# Designing a minibinder for a LytTr DNA-binding domain-containing protein

The target is a LytTr DNA-binding domain-containing protein from Spirosomataceae.

Target sequence: MTRTKYPESKEILCLQADVNYTIFHLIGGRKMISSSTLKRYVESPNFKSFLQINRGTLVNPNYIRKVISIGNQKHIILNNGQEVLVSRRRLTVLDNLKN

Starting binder sequence: QPRYVPFSIRVGGKEKSFLIELDDDGNPLPAKPSKNYWIKASLSKDGEYIDVELRVRDDPNEPEWVTGTFRVPASAAVQ

Predicted structure:
Amino acid sequence: MTRTKYPESKEILCLQADVNYTIFHLIGGRKMISSSTLKRYVESPNFKSFLQINRGTLVNPNYIRKVISIGNQKHIILNNGQEVLVSRRRLTVLDNLKN
Amino acid sequence: QPRYVPFSIRVGGKEKSFLIELDDDGNPLPAKPSKNYWIKASLSKDGEYIDVELRVRDDPNEPEWVTGTFRVPASAAVQ
């Protein structure tokens, strides 16, 4: 067992739900598994700058590399190459990314 | 804001990192197992440690789980 620390916001590309666990996808290809549900982070002031693009995914907009359209769906590509579907009812969360 | 106890383990040359949420009394909250993660944790009777039983794997199709039992100092908790 080794010590680690709670990741800083700048280290986090996205948070992803796994049942009641939340998976932190960090820079450098690292993961951290939290015993808290994603809802805990969605409601946290520390993550208010993150965008919930579907029910199970909360994304740091600083790490969105691009948004692509595949048929009638939009996907976010993160800087680490992860591709994440944007749910239809959440498409408006992308409106502030045009700049 | 919730408090968390962070810790890492090294398995097969790879580091796996975790956060355990604590309630206001310092007790770990229960979490249901998923296909890849099962973390059971409790505050020790003297309050100085979080006792952790861990089962994890990278892929639900992997036949082998990594298992272990550890103590993490409760003083490692952060907000």
């Amino acid at each position: 067992m080794t010590r680690t620390k709670y990741p800083e916001s700048k280290e986090i590309l996205c948070l992803q739900a796994d049942v009641n666990y939340t998976i932190f996808h960090l820079i450098g290809g690292r993961k951290m598994i939290s015993s808290s549900t994603l809802k805990r982070y969605v409601e946290s002031p520390n993550f208010k700058s993150f965008l919930q693009i579907n029910r199970g995914t909360l994304v740091n907009p600083n790490y969105i590399r691009k948004v692509i359209s595949i048929g009638n769906q939009k996907h976010i590509i993160l800087n680490n190459g992860q591709e994440v579907l944007v749910s239809r009812r959440r498409l408006t969360v992308l409106d502030n990314l045009k700049n | 804001q919730p408090r968390y106890v962070p810790f890492s383990i090294r398995v097969g040359g790879k580091e796996k990192s975790f956060l355990i949420e604590l309630d206001d009394d310092g007790n770990p909250l229960p979490a249901k197992p998923s296909k890849n993660y099962w973390i059971k944790a409790s505050l020790s009777k003297d309050g100085e440690y979080i006792d952790v039983e861990l089962r994890v794997r990278d892929d639900p199709n992997e036949p082998e789980w990594v298992t272990g039992t550890f103590r993490v100092p409760a003083s490692a908790a952060v907000q």

All structures and outcomes here are computed predictions, not laboratory measurements.

## 1. p.Leu19Glu

If p.Leu19Glu goes ahead, the reference (the best design so far, here the starting binder) is predicted to remain by far the better binder. Leu19, on the binder's second strand, rests against target Tyr6, Phe24, Met32 and Ser34, while its backbone pairs with target Ile33 and Ser35. The glutamate design cannot be placed reliably on the target, probably because burying a charge in this largely hydrophobic patch is costly.

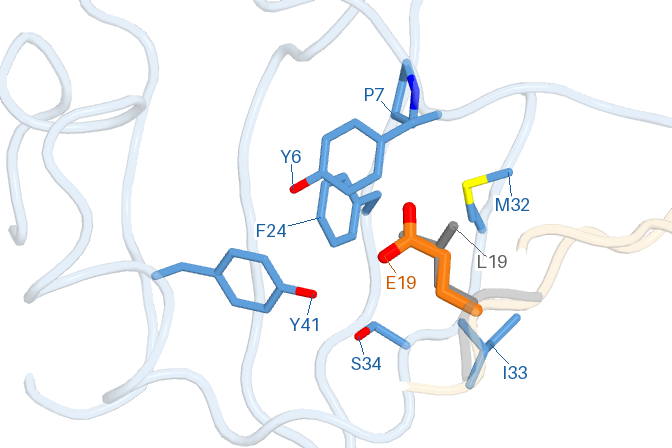
p.Leu19Glu overlaid on the reference pose, with the old side chain gray, the new one orange, and target residues including Tyr6, Phe24 and Met32 blue. In every panel, a dashed line is a polar contact in that particular model; the description keeps to bonds found in a majority of the models.

## 2. p.Tyr4Thr/p.Ile39Tyr

Once p.Tyr4Thr/p.Ile39Tyr is introduced, the predicted interaction weakens. Binder Tyr4 lies against target Tyr6 and hydrogen-bonds to target Ser36 and Tyr41, while binder Ile39 meets target Tyr21 through packing and a backbone hydrogen bond. Neither replacement keeps a stable contact, and the binder shifts. Threonine may be too short and tyrosine too bulky, but their effects cannot be separated.

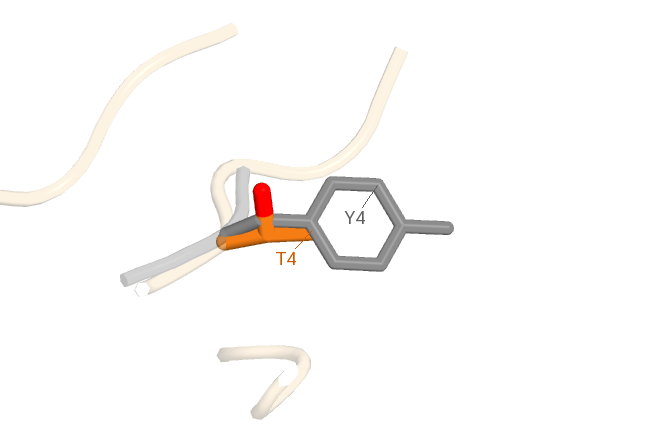
p.Tyr4Thr, with the old binder overlaid on the new pose and no target residue near enough to draw.

## 3. p.Leu19Tyr

With p.Leu19Tyr, the design is expected to become a far weaker binder. Tyrosine retains much of leucine's hydrophobic character, yet no dependable pose emerges. The space among target Tyr6, Phe24 and Met32 seems to select for shape too, and may not accommodate a rigid ring tipped with a hydroxyl.

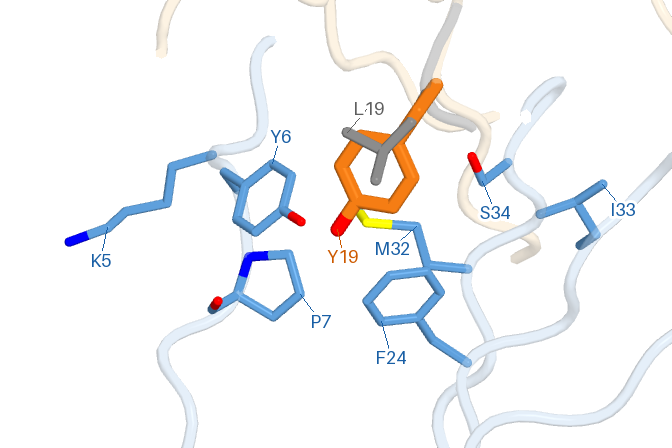
p.Leu19Tyr overlaid on the reference pose beside target Tyr6, Phe24 and Met32.

## 4. p.Phe18Ile/p.Glu21Lys

After p.Phe18Ile/p.Glu21Lys, the binder is predicted to hold the target far more loosely than the reference does. Binder Phe18 normally covers target Ile33, and binder Glu21 forms a salt bridge with target Arg40 and a hydrogen bond with target Ser36. The new design's placement is uncertain. Lysine would bring a positive charge toward the arginine, although losing the aromatic ring may also matter.

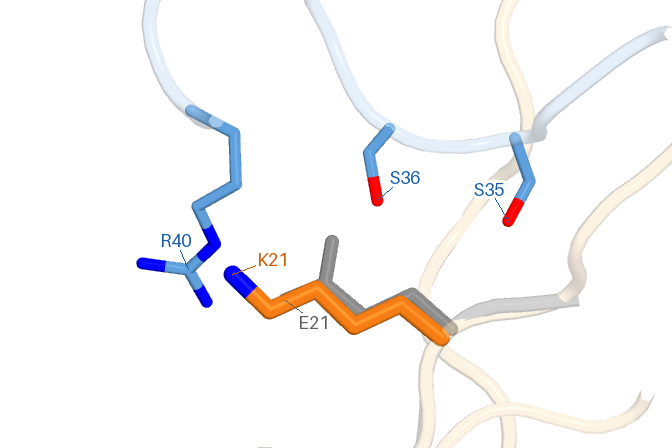
p.Glu21Lys overlaid on the reference pose near target Ser35, Ser36 and Arg40.

## 5. p.Lys32Glu

If p.Lys32Glu goes ahead, the reference is predicted to be outperformed by a wide margin. Lys32, in a binder loop, only grazes target Val19, Asn20 and Tyr21, whereas glutamate hydrogen-bonds to Asn20. A carboxylate is a good acceptor for an asparagine amide, which may contribute to the gain in this setting. This design becomes the reference.

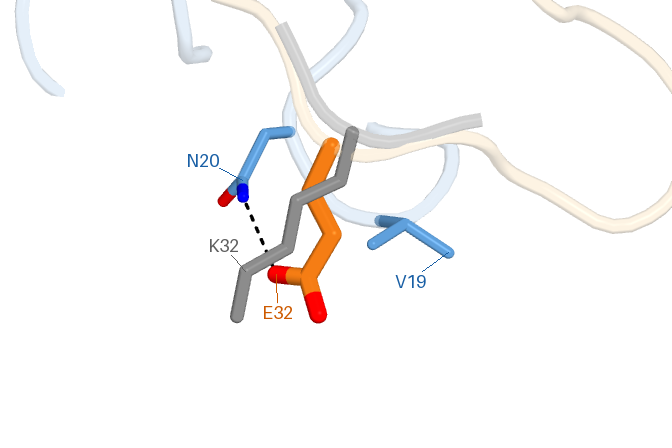
p.Lys32Glu beside target Val19 and Asn20.

## 6. p.Leu19Asn/p.Phe70Leu

Once p.Leu19Asn/p.Phe70Leu is introduced, the computed interaction weakens greatly, and no reliable pose is found. Asparagine is close to leucine in size but would present a polar amide to target Phe24 and Met32. That fits the other losses at binder position 19, though replacing binder Phe70, which touches target Met1, could contribute.

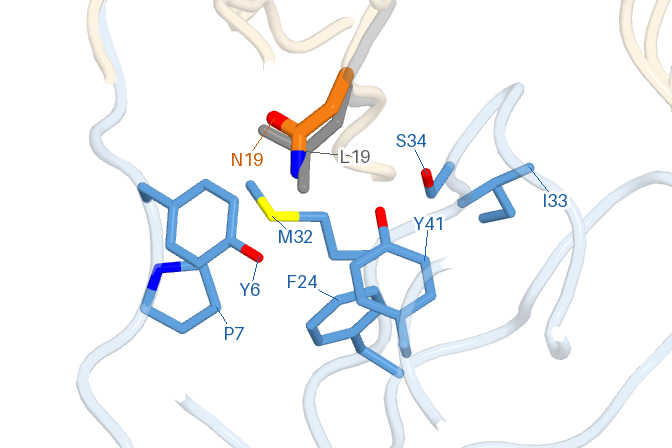
p.Leu19Asn overlaid on the reference pose among target Tyr6, Phe24 and Met32.

## 7. p.Ser34Tyr

With p.Ser34Tyr, the design becomes a far weaker binder in the prediction. The binder's loop residue Ser34 hydrogen-bonds to target Asp18 and nestles against target Val19 and Tyr21. Tyrosine still touches Asp18 and Val19 but loses the hydrogen bond, and binder Tyr37 parts from target Asp18 and Ile23. Some contacts appear elsewhere, but a hydroxyl on a large ring apparently cannot stand in for serine's.

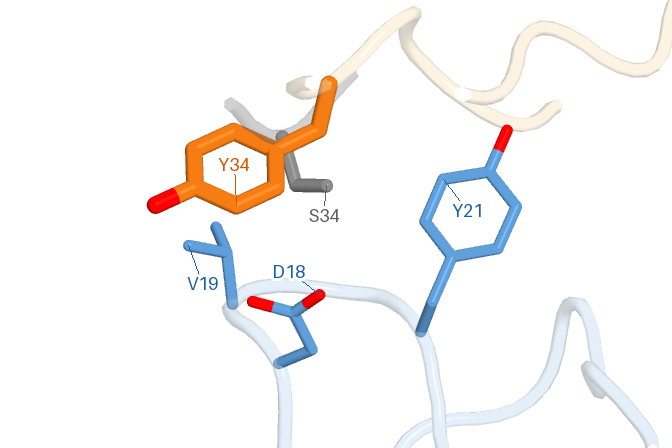
p.Ser34Tyr beside target Asp18, Val19 and Tyr21.

## 8. p.Leu19Ser/p.Glu21Arg

After p.Leu19Ser/p.Glu21Arg, the binder is expected to hold on far more loosely than the reference, and its position is unresolved. Serine would leave the target's hydrophobic patch underfilled, and arginine would confront target Arg40 with a like charge. Either mutation, or both, could be responsible.

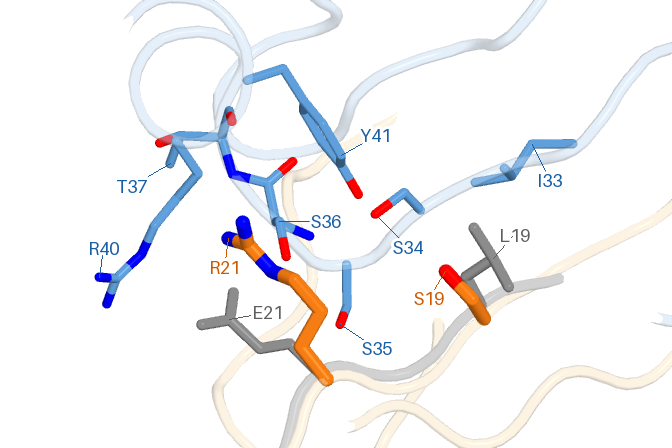
p.Leu19Ser/p.Glu21Arg overlaid on the reference pose near target Ile33, Ser34, Ser35, Ser36 and Arg40.

## 9. p.Ile39Lys/p.Phe70Leu

If p.Ile39Lys/p.Phe70Leu goes ahead, the reference is predicted to stay the better binder. Binder position 39 lets go of target Tyr21, and position 70 of target Met1. The hydrogen bond to target Asp18 passes from binder Ser34 to Tyr37, and binder Trp38 now meets target Tyr21 and Ser35. This rearrangement seems not to repay the lost hydrophobic contacts, though neither mutation is tested alone.

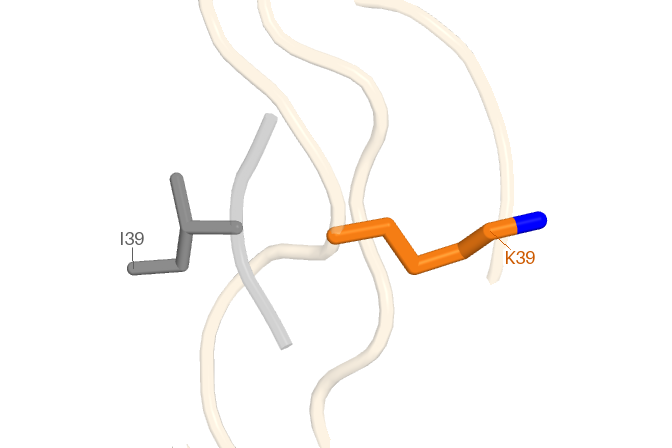
p.Ile39Lys, with the old binder overlaid on the new pose and no target residue within drawing range.

## 10. p.Glu21Arg/p.Ser34Thr

Once p.Glu21Arg/p.Ser34Thr is introduced, the modelled interaction weakens sharply, leaving no trustworthy pose. Two polar anchors change together: binder Glu21, which pairs with target Arg40, and binder Ser34, which bonds to target Asp18. Charge repulsion and crowding by threonine's extra methyl group are both plausible causes.

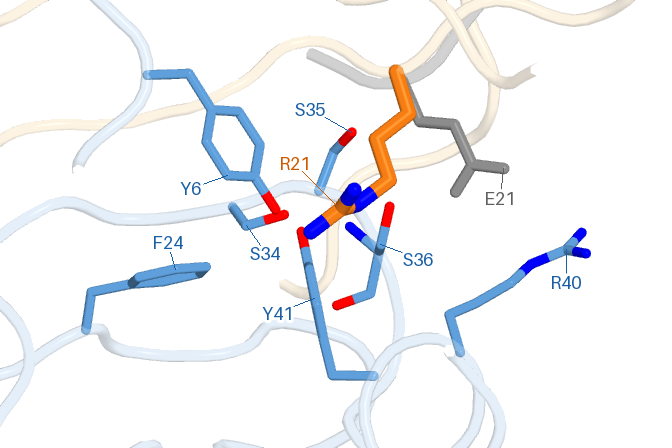
p.Glu21Arg overlaid on the reference pose near target Ser35, Ser36, Arg40 and Tyr41.

## 11. p.Lys16Tyr

With p.Lys16Tyr, the design is predicted to become a tighter binder. Neither residue at this second-strand position makes a lasting contact with the target. Elsewhere, binder Glu32 gains a backbone hydrogen bond to target Tyr21, while binder Tyr37 loses its packing against target Asp18 and Tyr21. These contacts do not clearly explain the gain. The mutation is carried forward in the new reference.

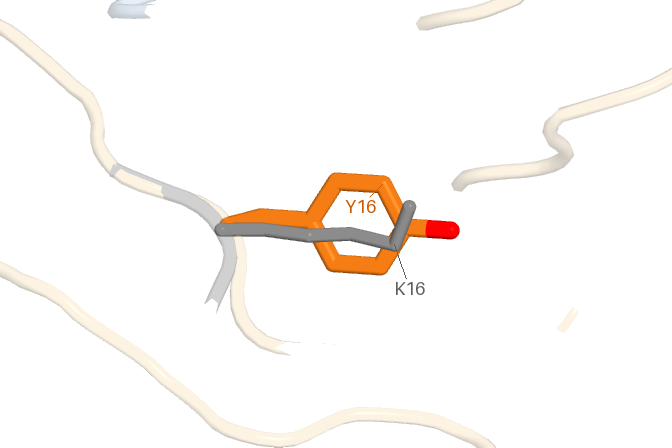
p.Lys16Tyr, with no target residue close enough to draw.

## 12. p.Pro6Glu/p.Val78Ala

After p.Pro6Glu/p.Val78Ala, the binder's predicted hold is far looser than the reference's. Binder Pro6 sits against target Thr4, whereas glutamate reaches target Met32 and forms a salt bridge with target Lys5. Binder position 78 trades a faint contact with target Tyr6 for packing against Lys5. Meanwhile, binder Tyr4 loses target Tyr41, and binder Glu32 loses its backbone bond to target Tyr21. A new salt bridge apparently need not compensate for disruption elsewhere.

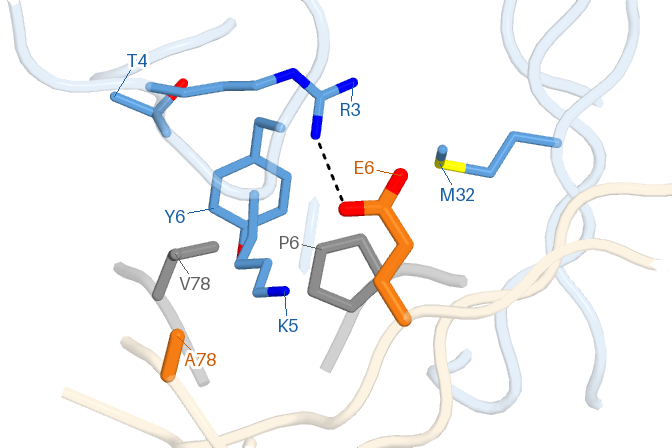
p.Pro6Glu/p.Val78Ala with target Arg3, Thr4, Lys5, Tyr6 and Met32.

## 13. p.Glu21Leu

If p.Glu21Leu goes ahead, the reference is expected to remain the better binder. Leucine keeps the backbone hydrogen bond to target Ser35 and lies against target Ser36 and Arg40, but it cannot make glutamate's hydrogen bond to Ser36 or salt bridge with Arg40. Because binder position 21 changes alone here, the result suggests that those polar interactions are worth more than packing at the same spot.

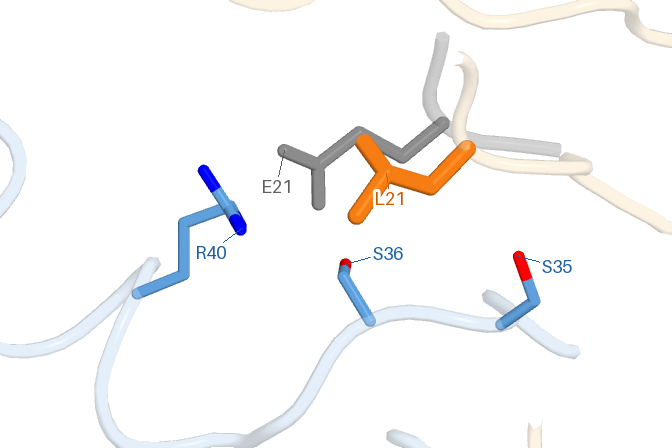
p.Glu21Leu beside target Ser35, Ser36 and Arg40.

## 14. p.Val78Pro

Once p.Val78Pro is introduced, the predicted interaction weakens. Val78, near the binder's C-terminus, only brushes target Tyr6, and proline has no consistent contact. So small a change hardly explains the loss, though proline may restrict the tail's backbone unfavorably.

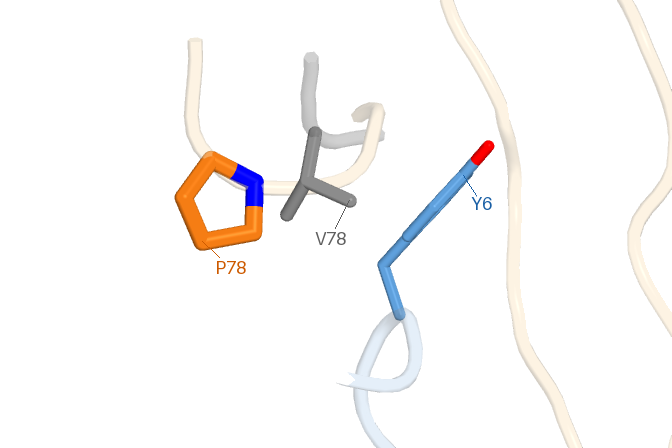
p.Val78Pro near target Tyr6.

## 15. p.Ser34Thr

With p.Ser34Thr alone, the design is computed to be a far weaker binder. Threonine keeps serine's contacts with target Val19 and Tyr21 but loses both the packing and the hydrogen bond with target Asp18. Its methyl group may keep the hydroxyl from lining up with the carboxylate. Tyrosine loses the same bond, which suggests that this site depends on precise geometry.

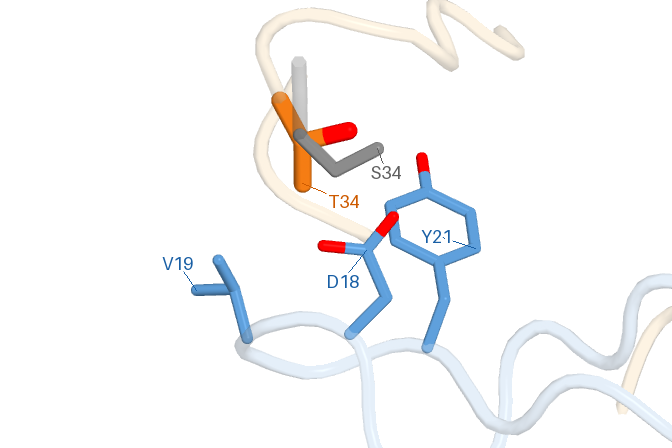
p.Ser34Thr beside target Asp18, Val19 and Tyr21.

## 16. p.Tyr49Phe

After p.Tyr49Phe, the binder is predicted to hold on about as tightly as the reference does. Neither ring on the binder's fourth strand engages the target steadily, so the hydroxyl appears dispensable for the interface. The reference keeps Tyr49.

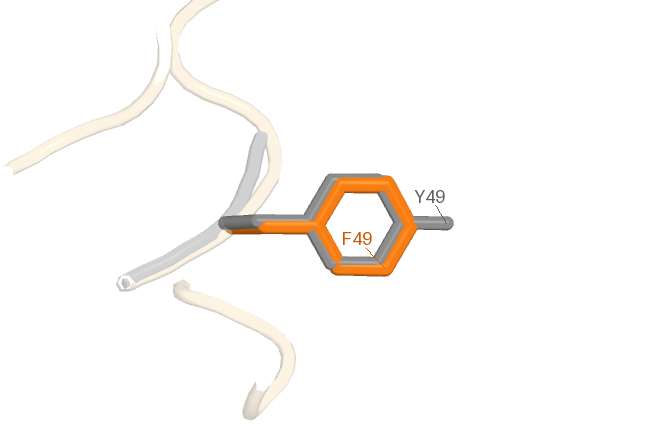
p.Tyr49Phe, with no target residue near enough to show.

## 17. p.Glu32Lys/p.Ala76Trp

If p.Glu32Lys/p.Ala76Trp goes ahead, the reference is predicted to be outperformed. Binder Ala76 scarcely reaches target Arg3, but tryptophan spreads across target Met1, Thr2 and Arg3 and makes a backbone hydrogen bond to Arg3. Binder Pro6 and Phe7 also gain backbone bonds to target Thr4, as though the broad indole ring helps settle the target's N-terminus.

Binder position 32 returns to lysine and keeps its backbone bond to target Tyr21, the only steady contact glutamate makes by this stage. The contacts point toward tryptophan, but the paired mutations cannot be credited separately. Both pass into the new reference.

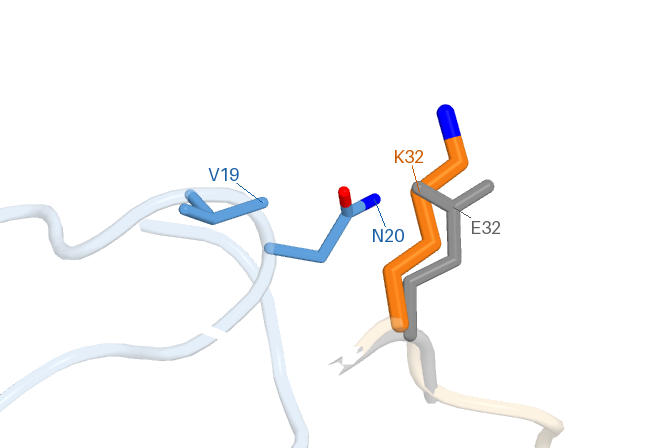
p.Glu32Lys beside target Val19 and Asn20.

## 18. p.Ile20Tyr

Once p.Ile20Tyr is introduced, the predicted interaction persists at about the same strength. Tyrosine turns a glancing contact with target Ser35 into closer packing, but binder Tyr4 and Phe7 lose their packing against target Tyr41 and Met1, respectively, and binder Pro6 loses its backbone pairing with target Thr4. The gain and losses may cancel, and the reference stands.

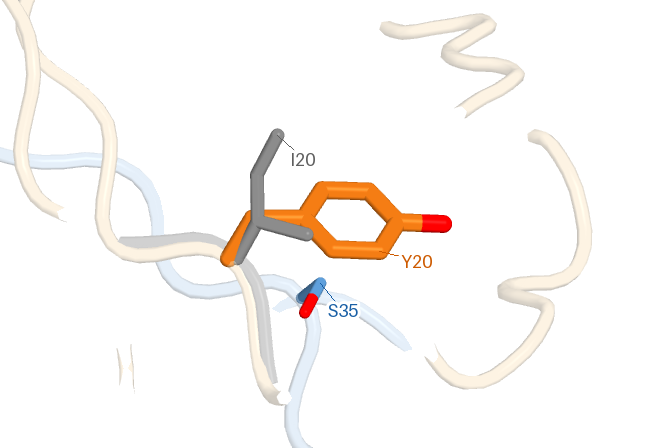
p.Ile20Tyr beside target Ser35.

## 19. p.Lys32Ser

With p.Lys32Ser, the design is expected to be neither an appreciably tighter nor a weaker binder. Serine preserves the backbone hydrogen bond to target Tyr21, which needs no particular side chain. Binder Tyr37 gains a hydrogen bond to target Lys31 without evident benefit. The mutation is not kept.

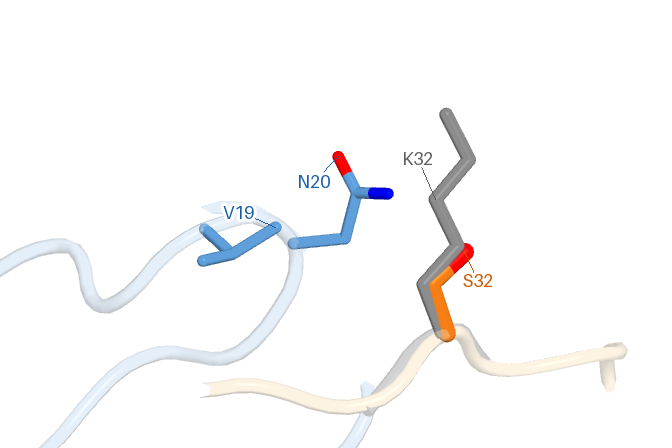
p.Lys32Ser beside target Val19 and Asn20.

## What this target wants from a binder

The best overall is design 17, predicted to bind far better than the starting binder. Because position 32 reverts to lysine, it differs from the start only by p.Lys16Tyr/p.Ala76Trp.

Final binder sequence: QPRYVPFSIRVGGKEYSFLIELDDDGNPLPAKPSKNYWIKASLSKDGEYIDVELRVRDDPNEPEWVTGTFRVPASWAVQ

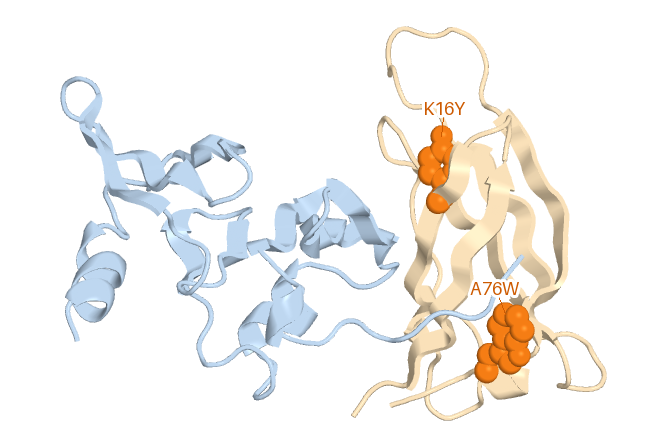
The whole final complex, with the target pale blue, the binder pale orange, and the side chains from p.Lys16Tyr/p.Ala76Trp as orange spheres.

The predictions favor a binder strand that pairs with the target backbone at Ile33 and Ser35 and sets a medium-sized aliphatic side chain, Leu19, against target Tyr6, Phe24 and Met32. They also favor two polar anchors: an acidic residue at binder position 21 for target Arg40 and Ser36, and a small, unbranched serine at binder position 34 for target Asp18.

Around this core, aromatic and hydrophobic residues appear useful: binder Tyr4 against target Tyr6 and Tyr41, binder Phe18 against target Ile33, binder Ile39 against target Tyr21, and binder Pro6, Phe70 and Trp76 along the target's N-terminus. The evidence for each comes from contacts and paired mutations. Tyrosine is favored at binder position 16 for reasons that remain unclear. Binder position 32 may depend on context, since glutamate helps greatly at first, while lysine and serine serve about equally in the final design. Binder positions 20 and 49 tolerate the replacements tried.

On the binder, the predictions argue against charged, polar or bulky aromatic residues at 19, loss of the negative charge at 21, enlargement of Ser34 even to threonine, and proline at 78.